Researcher: The target is human FAM3C: QVFEIKMDASLGNLFARSALDTAARSTKPPRYKCGISKACPEKHFAFKMASGAANVVGPKICLEDNVLMSGVKNNVGRGINVALANGKTGEVLDTKYFDMWGGDVAPFIEFLKAIQDGTIVLMGTYDDGATKLNDEARRLIADLGSTSITNLGFRDNWVFCGGKGIKTKSPFEQHIKNNKDTNKYEGWPEVVEMEGCIPQKQD

The starting design is a 92-residue minibinder: GPELGFTLEEFIEVVKEFARRNGFFINHEVEGDVVNVYLLGDDEELDIVYNARRLMIDLVIESEDAARIYELYRLFYDLLRRSLREALRRRQ

Structure prediction before any mutation:
């Protein structure tokens, strides 16, 4: 179903019209996988992800046009949200979240240690990802290619895409500090979004 | 005119807020007085064109769920109305 409406957006003067078809969409850029702005090169996986918004709207993680984690899927939660995918095929291997405000870090550490070499790891925060983190959890995430994890603080927003067994720091990481002078919400920063193309693991 | 409607920057901020509240990925492109906005949800897409010179919005919603389409329209409309009043207040 397609619903089109034209609105006069002047001072309180809004009205609605409806059209049903796709012909009204004559000048639009092509939609790429996961809604990214450009097509990925050969032998790359497209991804897009966003942190949660405050403590209200959960994070979203998409890989190769497959939404892996979202509020709609009801598989996201407070803390650090993680999706794992096979680095050669892009097949989803697992999705989990770990409450880092009120939960226990030990199950998270066990989860991180169990990640197999060649796994793509996508992580995003929701609400608070830092209160229960300890040095061991931060080291394990740094080993996946994170630069920012050592400085992740209370209610910071953070999104990251790394890999088990990579030898360099990941180029896919964004971190917004909780700061009362710059926060978008009372107590939380602006949502952070990130997109990119992940090189497929070769043999 | 700008005094009677959103500037492009104001409109872009409104649609970003809509995307955040409703779990959409967002892209936009500006050309002159026009912004094209593309919102991608799990099961729906919105394409929005705002012409700041004409003060006209063209909203296209695609979904297999007609009830969801009307819900998204109402949510967008309500946010637009509230945001325009606030933007005009800030200019005074």
């Amino acid at each position: 179903q397609v619903f089109e409406i034209k609105m006069d957006a002047s001072l309180g003067n809004l009205f609605a019209r409806s059209a049903l078809d796709t012909a009204a969409r004559s000048t639009k850029p092509p939609r790429y996988k996961c809604g990214i702005s450009k097509a990925c090169p050969e032998k790359h996986f497209a991804f897009k992800m966003a942190s949660g918004a405050a403590n209200v709207v959960g994070p979203k993680i998409c890989l190769e046009d497959n939404v892996l984690m979202s509020g709609v899927k009801n598989n996201v939660g407070r803390g650090i949200n993680v999706a794992l995918a096979n680095g050669k095929t892009g097949e989803v291997l697992d999705t989990k979240y770990f409450d880092m405000w009120g939960g226990d870090v030990a199950p998270f550490i066990e989860f991180l240690k169990a990640i197999q070499d060649g796994t793509i790891v996508l992580m995003g925060t929701y609400d608070d990802g830092a209160t229960k983190l300890n040095d061991e959890a931060r080291r394990l995430i740094a080993d996946l290619g994170s630069t920012s994890i050592t400085n992740l603080g209370f209610r910071d927003n953070w999104v990251f895409c790394g890999g088990k067994g990579i030898k360099t720091k990941s180029p896919f990481e964004q971190h917004i500090k909780n700061n009362k002078d710059t926060n978008k919400y009372e107590g939380w920063p602006e949502v952070v979004e990130m997109e990119g193309c992940i090189p497929q693991k070769q043999d | 005119g700008p005094e009677l409607g959103f500037t492009l920057e104001e409109f872009i901020e409104v649609v970003k807020e809509f995307a955040r509240r409703n779990g959409f990925f967002i892209n936009h492109e500006v050309e002159g007085d026009v912004v094209n906005v593309y919102l991608l949800g799990d099961d729906e897409e919105l394409d929005i064109v705002y012409n700041a010179r004409r003060l006209m919005i063209d909203l296209v919603i695609e979904s297999e769920d007609a009830a969801r389409i009307y819900e998204l329209y109402r949510l967008f409309y309500d946010l637009l109305r509230r945001s325009l009043r606030e933007a005009l207040r800030r200019r005074q």

How does it sit?

Modeller: Every structure and binding effect here comes from prediction, not from laboratory measurement. The binder's fourth strand, residues 55 to 63, pairs backbone to backbone with target Q1 to A9. Its second helix covers target F3, I5, M7 and L14. At another patch, binder F25 nestles against target K48, M49, K60 and C62, while binder D42 and R20 form salt bridges with target K60 and E190, respectively.

Researcher: Does a variant with L4D and L80A retain, exceed or fall short of the starting design's binding?

Modeller: It slightly exceeds it in the prediction and becomes the incumbent. Binder loop residue 4 goes from grazing the target to resting against its S10. In the second helix, alanine gives up leucine's contact with target M7, while neighbouring binder R81 gains one with target L14. Either edit could be responsible.

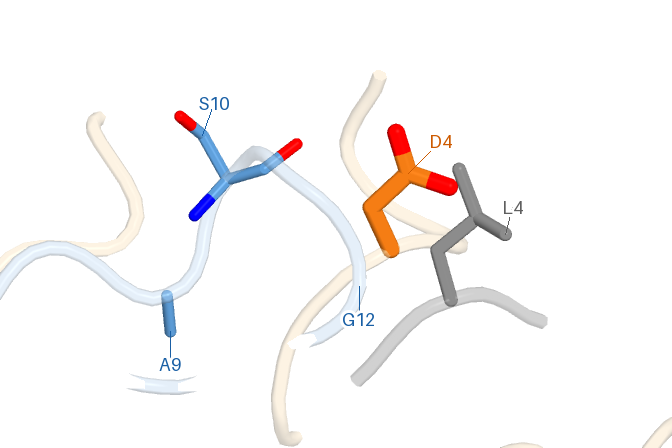
L4D beside target A9, S10 and G12, with the old side chain gray, the new one orange and target residues blue. Only one of the repeated predictions is pictured each time, with dashes for its possible hydrogen bonds; only those that persist from model to model count as bonds in the text.

Researcher: How would you categorise L55V with S63Y: affinity-enhancing, reducing or neutral?

Modeller: Affinity-reducing, as modelled. These edits flank the pairing strand, and both keep their backbone hydrogen bonds. Tyrosine adds contacts with target Q1, but valine loses target S10, and binder D58 loses its salt bridge to target K6. Those losses may outweigh the gain.

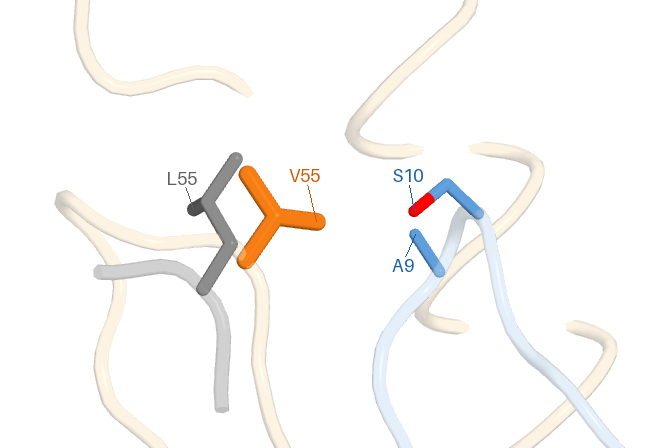
L55V beside target A9 and S10.

Researcher: Weaker or stronger with D47E, D58R and Y73F?

Modeller: Weaker, by prediction. On the pairing strand, arginine trades the bridge to target K6 for one to target E4. On the third strand, glutamate loses aspartate's bridge to target R25, a possible cost. The helical phenylalanine still covers target F3 and I5.

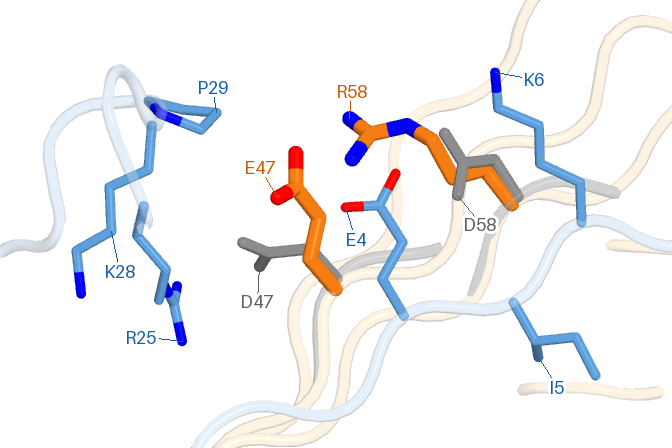
D58R and D47E with target E4, K6, R25 and P29.

Researcher: How does a round with D4Q, D42W and L88Q compare with the incumbent?

Modeller: Its predicted binding falls far short, with no reliable placement on the target. In the incumbent, binder D4 and L88 touch target S10 and G12, while loop residue D42 bridges to target K60 and hydrogen-bonds to target S70. Bulky, uncharged tryptophan cannot replace that salt bridge, making it a plausible but unproven culprit.

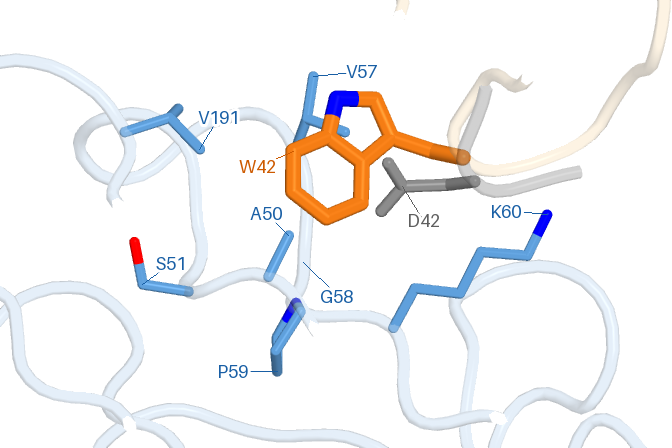
D42W near target A50, V57, K60 and V191, with the incumbent overlaid on the variant's pose.

Researcher: Which category fits L40Y with D58H?

Modeller: Slightly affinity-reducing, in the model. On the second strand, tyrosine keeps the backbone bond to target K60 but exchanges leucine's contacts with target R31 and C34 for G35. Histidine hydrogen-bonds to target E4 and T22, giving up the bridge to K6. The new contacts apparently do not quite repay the old.

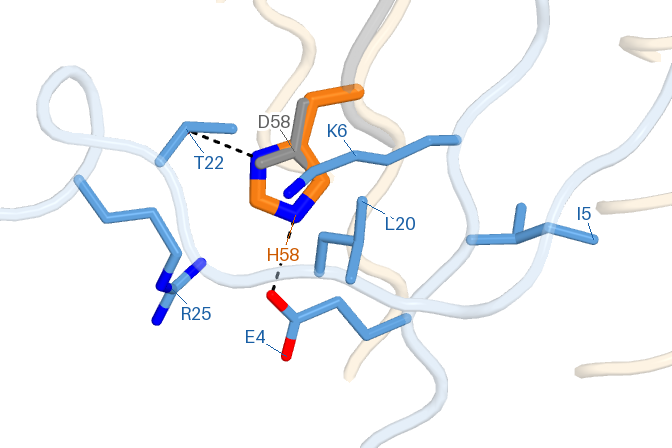
D58H among target E4, K6, T22 and R25.

Researcher: Is the binder weaker or stronger with D58H, E64D and Y77F?

Modeller: Neither, as predicted, so the incumbent stays. Histidine lies against target K6 and L20 without a salt bridge, and binder loop residue 64 only brushes target Q1 either way. In the second helix, phenylalanine loses tyrosine's hydrogen bond to the backbone of target L14 but adds contact with target M7. The effects may be small or may cancel.

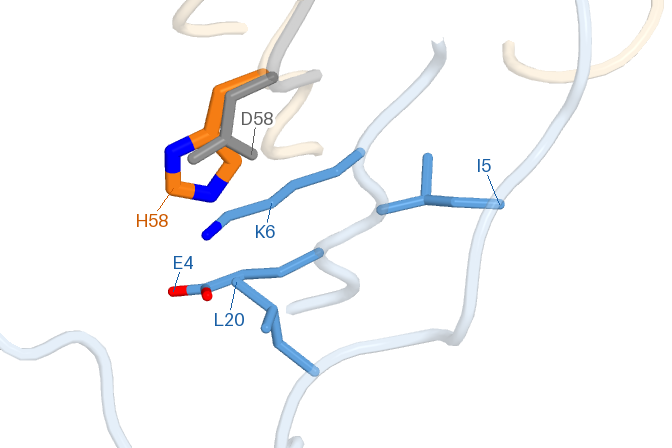
D58H with target E4, K6 and L20.

Researcher: Do N27S, D47E and M56I together match, exceed or fall short of the incumbent?

Modeller: They fall far short in computed binding, and no trustworthy pose emerges. Previously, binder N27 on the first strand hydrogen-bonds to the backbone of target G35, binder D47 pairs with target R25, and binder M56 lies on target M7 and D8. Conservative edits still alter reach and branching, which may matter across three strands at once.

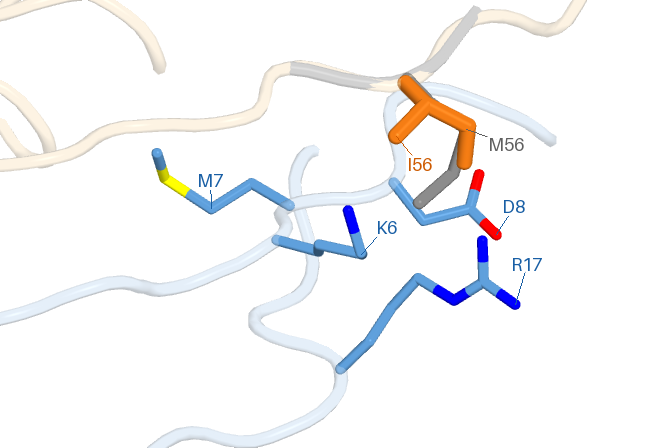
M56I near target K6, M7, D8 and R17, with the incumbent overlaid on the variant's pose.

Researcher: How do you classify V60K with E62W?

Modeller: Affinity-neutral in the prediction, so neither is kept. Both sit on the pairing strand. Lysine stays against target E4 and adds a hydrogen bond to target S26. Tryptophan stays on target V2 and swaps a bridge to target R25 for packing against K28 and P29, seemingly an even trade.

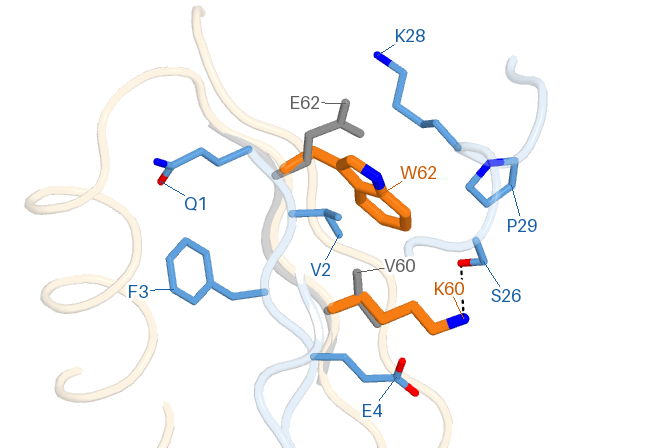
E62W and V60K with target V2, E4, S26, K28 and P29.

Researcher: Weaker or stronger with D4N, I57W and L59R?

Modeller: Far weaker, the model predicts, with no dependable bound arrangement. Binder I57 and L59 normally make backbone bonds to target M7 and I5 and pack against those nonpolar side chains. A large ring and a buried charge probably disrupt that fit, though the loop edit beside target S10 is not separately assessed.

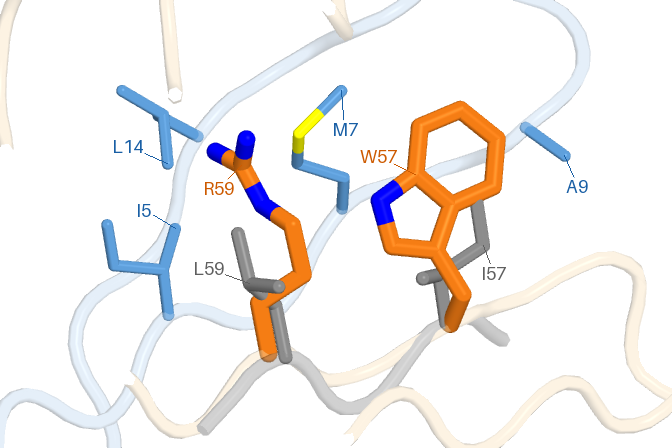
L59R and I57W with target I5, M7, A9 and L14.

Researcher: Where does a variant with D4R and L55H stand against the incumbent?

Modeller: It retains about the same predicted binding and is not adopted. Binder residue 4 shifts from target S10 to L11 and G12. Histidine preserves leucine's backbone bond to target A9 and its packing on A9 and S10. Both positions appear tolerant of different chemistry.

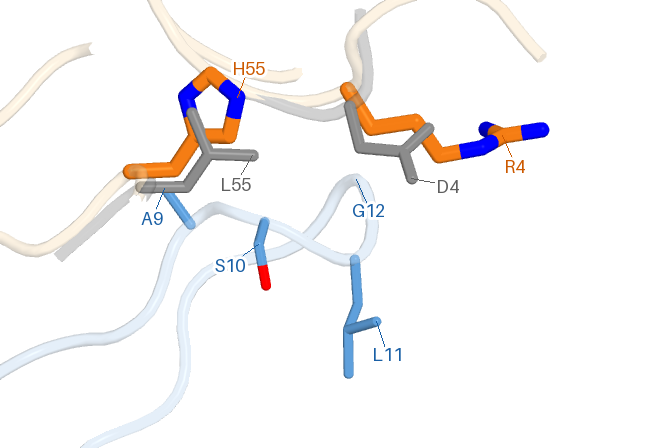
L55H and D4R beside target A9, S10, L11 and G12.

Researcher: Are L40M, L55H and E64D together enhancing, reducing or neutral?

Modeller: Neutral for computed affinity, leaving the incumbent in place. Methionine loses target R31 but keeps C34 and the backbone bond to target K60, so it seems a reasonable stand-in for leucine. Histidine again holds target A9 and S10, and binder residue 64 still hardly reaches target Q1.

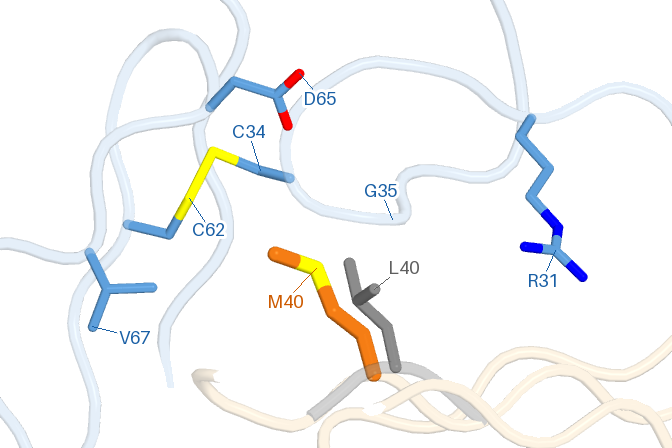
L40M near target R31, C34, C62 and V67.

Researcher: Weaker or stronger with Y77F, R81D and A87V?

Modeller: Stronger, by prediction, and all three second-helix edits enter the incumbent. Phenylalanine touches target M7 as well as L14 but loses the hydrogen bond to L14's backbone. Aspartate now supplies such a bond, where arginine only packs. Binder residue 87 has no steady target contact either way. Since Y77F also appears in a neutral round, it may benefit from having D81 take over the polar role.

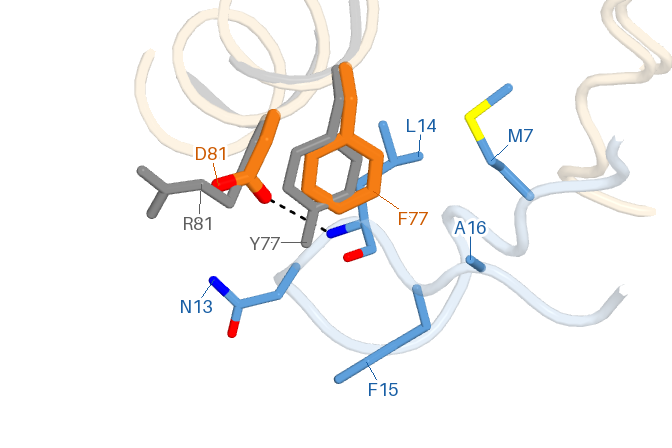
Y77F and R81D with target M7, N13, L14 and F15.

Researcher: Does a variant with N36D, D58H and A66S retain, exceed or fall short of this incumbent's binding?

Modeller: It falls short, as modelled. Second-strand aspartate gains a bridge to target R31, helical serine a hydrogen bond to target Q1, and histidine one to target E4. However, binder residues 58, 45 and 20 lose their bridges to target K6, R31 and E190, respectively. Local gains may be offset across the interface.

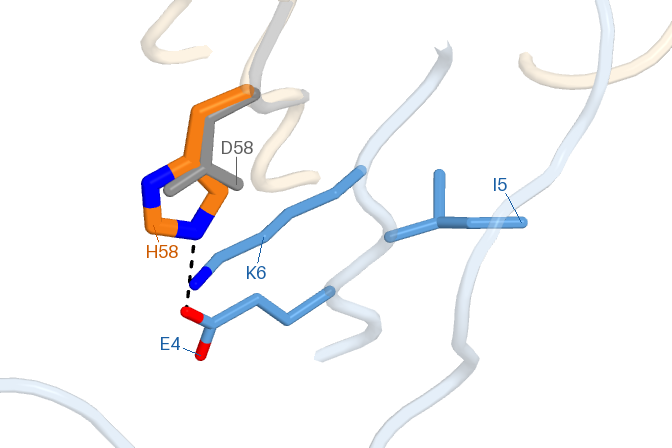
D58H beside target E4, I5 and K6.

Researcher: How would you categorise L55K, I69N and Y70V?

Modeller: Affinity-enhancing in the prediction, so they join the incumbent. Lysine keeps leucine's contacts with target A9 and S10. In the second helix, asparagine still touches target F3 and adds a hydrogen bond to the backbone of target Q1, while residue 70 makes no lasting contact before or after. That bond may help, as may binder D47's new bridges to target R25 and R31, but no edit is isolated.

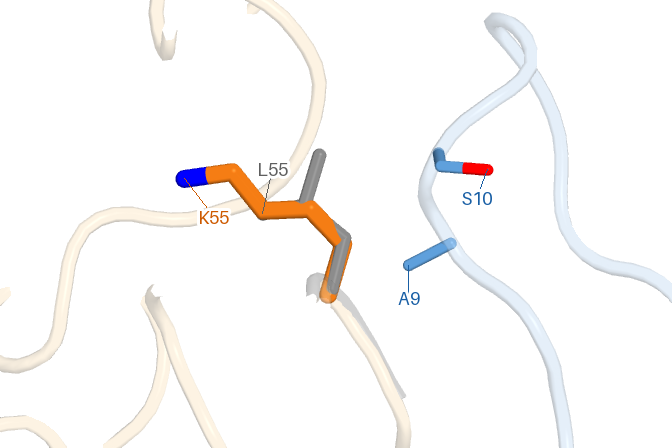
L55K beside target A9 and S10.

Researcher: Weaker or stronger with L40Q, D42W and D47W?

Modeller: Far weaker in the model, which finds no convincing pose. The edits replace the leucine against target C34 and remove the acids pairing with target K60, R25 and R31. This basic surface probably favors small acids over large aromatics. Both rounds containing D42W fare very poorly, though each includes other edits.

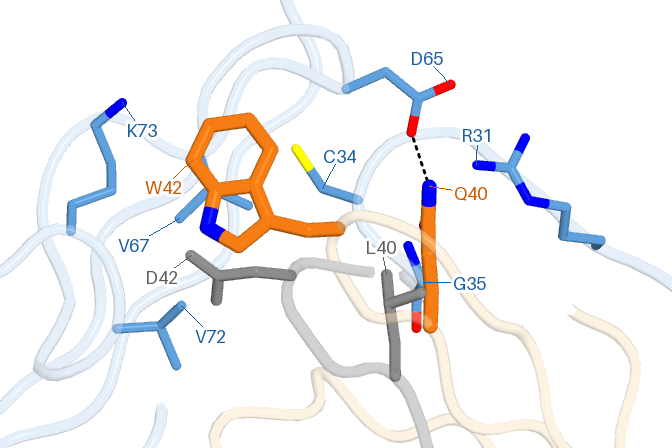
D42W and L40Q near target R31, C34, V67 and V72.

Researcher: Which design is best overall?

Modeller: The one carrying L4D, L55K, I69N, Y70V, Y77F, L80A, R81D and A87V. Its predicted binding is far better than the starting design's, with moderate confidence in the interface. Its sequence is: GPEDGFTLEEFIEVVKEFARRNGFFINHEVEGDVVNVYLLGDDEELDIVYNARRKMIDLVIESEDAARNVELYRLFFDLADRSLREVLRRRQ

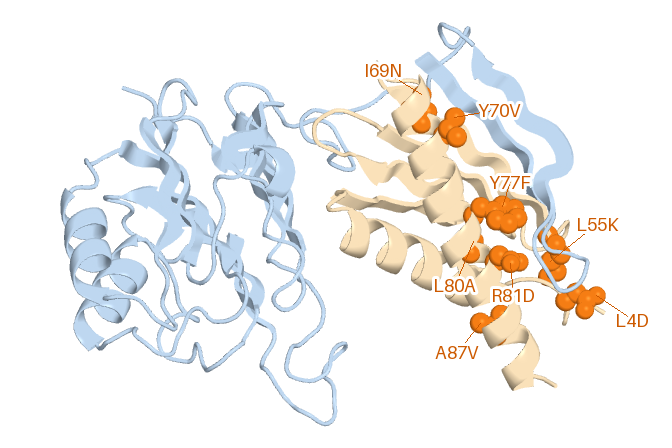
The final complex, with the target pale blue, the binder pale orange and side chains that differ from the start as orange spheres.

Researcher: What does this target want from a binder?

Modeller: The predictions favor a strand paired with target Q1 to A9, with aliphatic binder I57 and L59 against target M7 and I5. They favor aromatics at binder 73, 76 and 77 over that nonpolar face, flanked by binder N69 and D81 hydrogen-bonding to the target's backbone. Elsewhere, the favored design keeps hydrophobic binder F25 and L40, binder R20 opposite target E190, and aspartates at binder 42, 47 and 58 opposite target K60, R25 or R31, and K6. Binder positions 4 and 55 appear more forgiving.

Because the edits come in groups, the cautions are inferences: avoid bulk or charge at binder 57 and 59, avoid tryptophan at 42 and 47, and do not assume glutamate can replace aspartate at 47. The predictions favor adding polar contacts around the edges while preserving the strand pairing and its nonpolar core.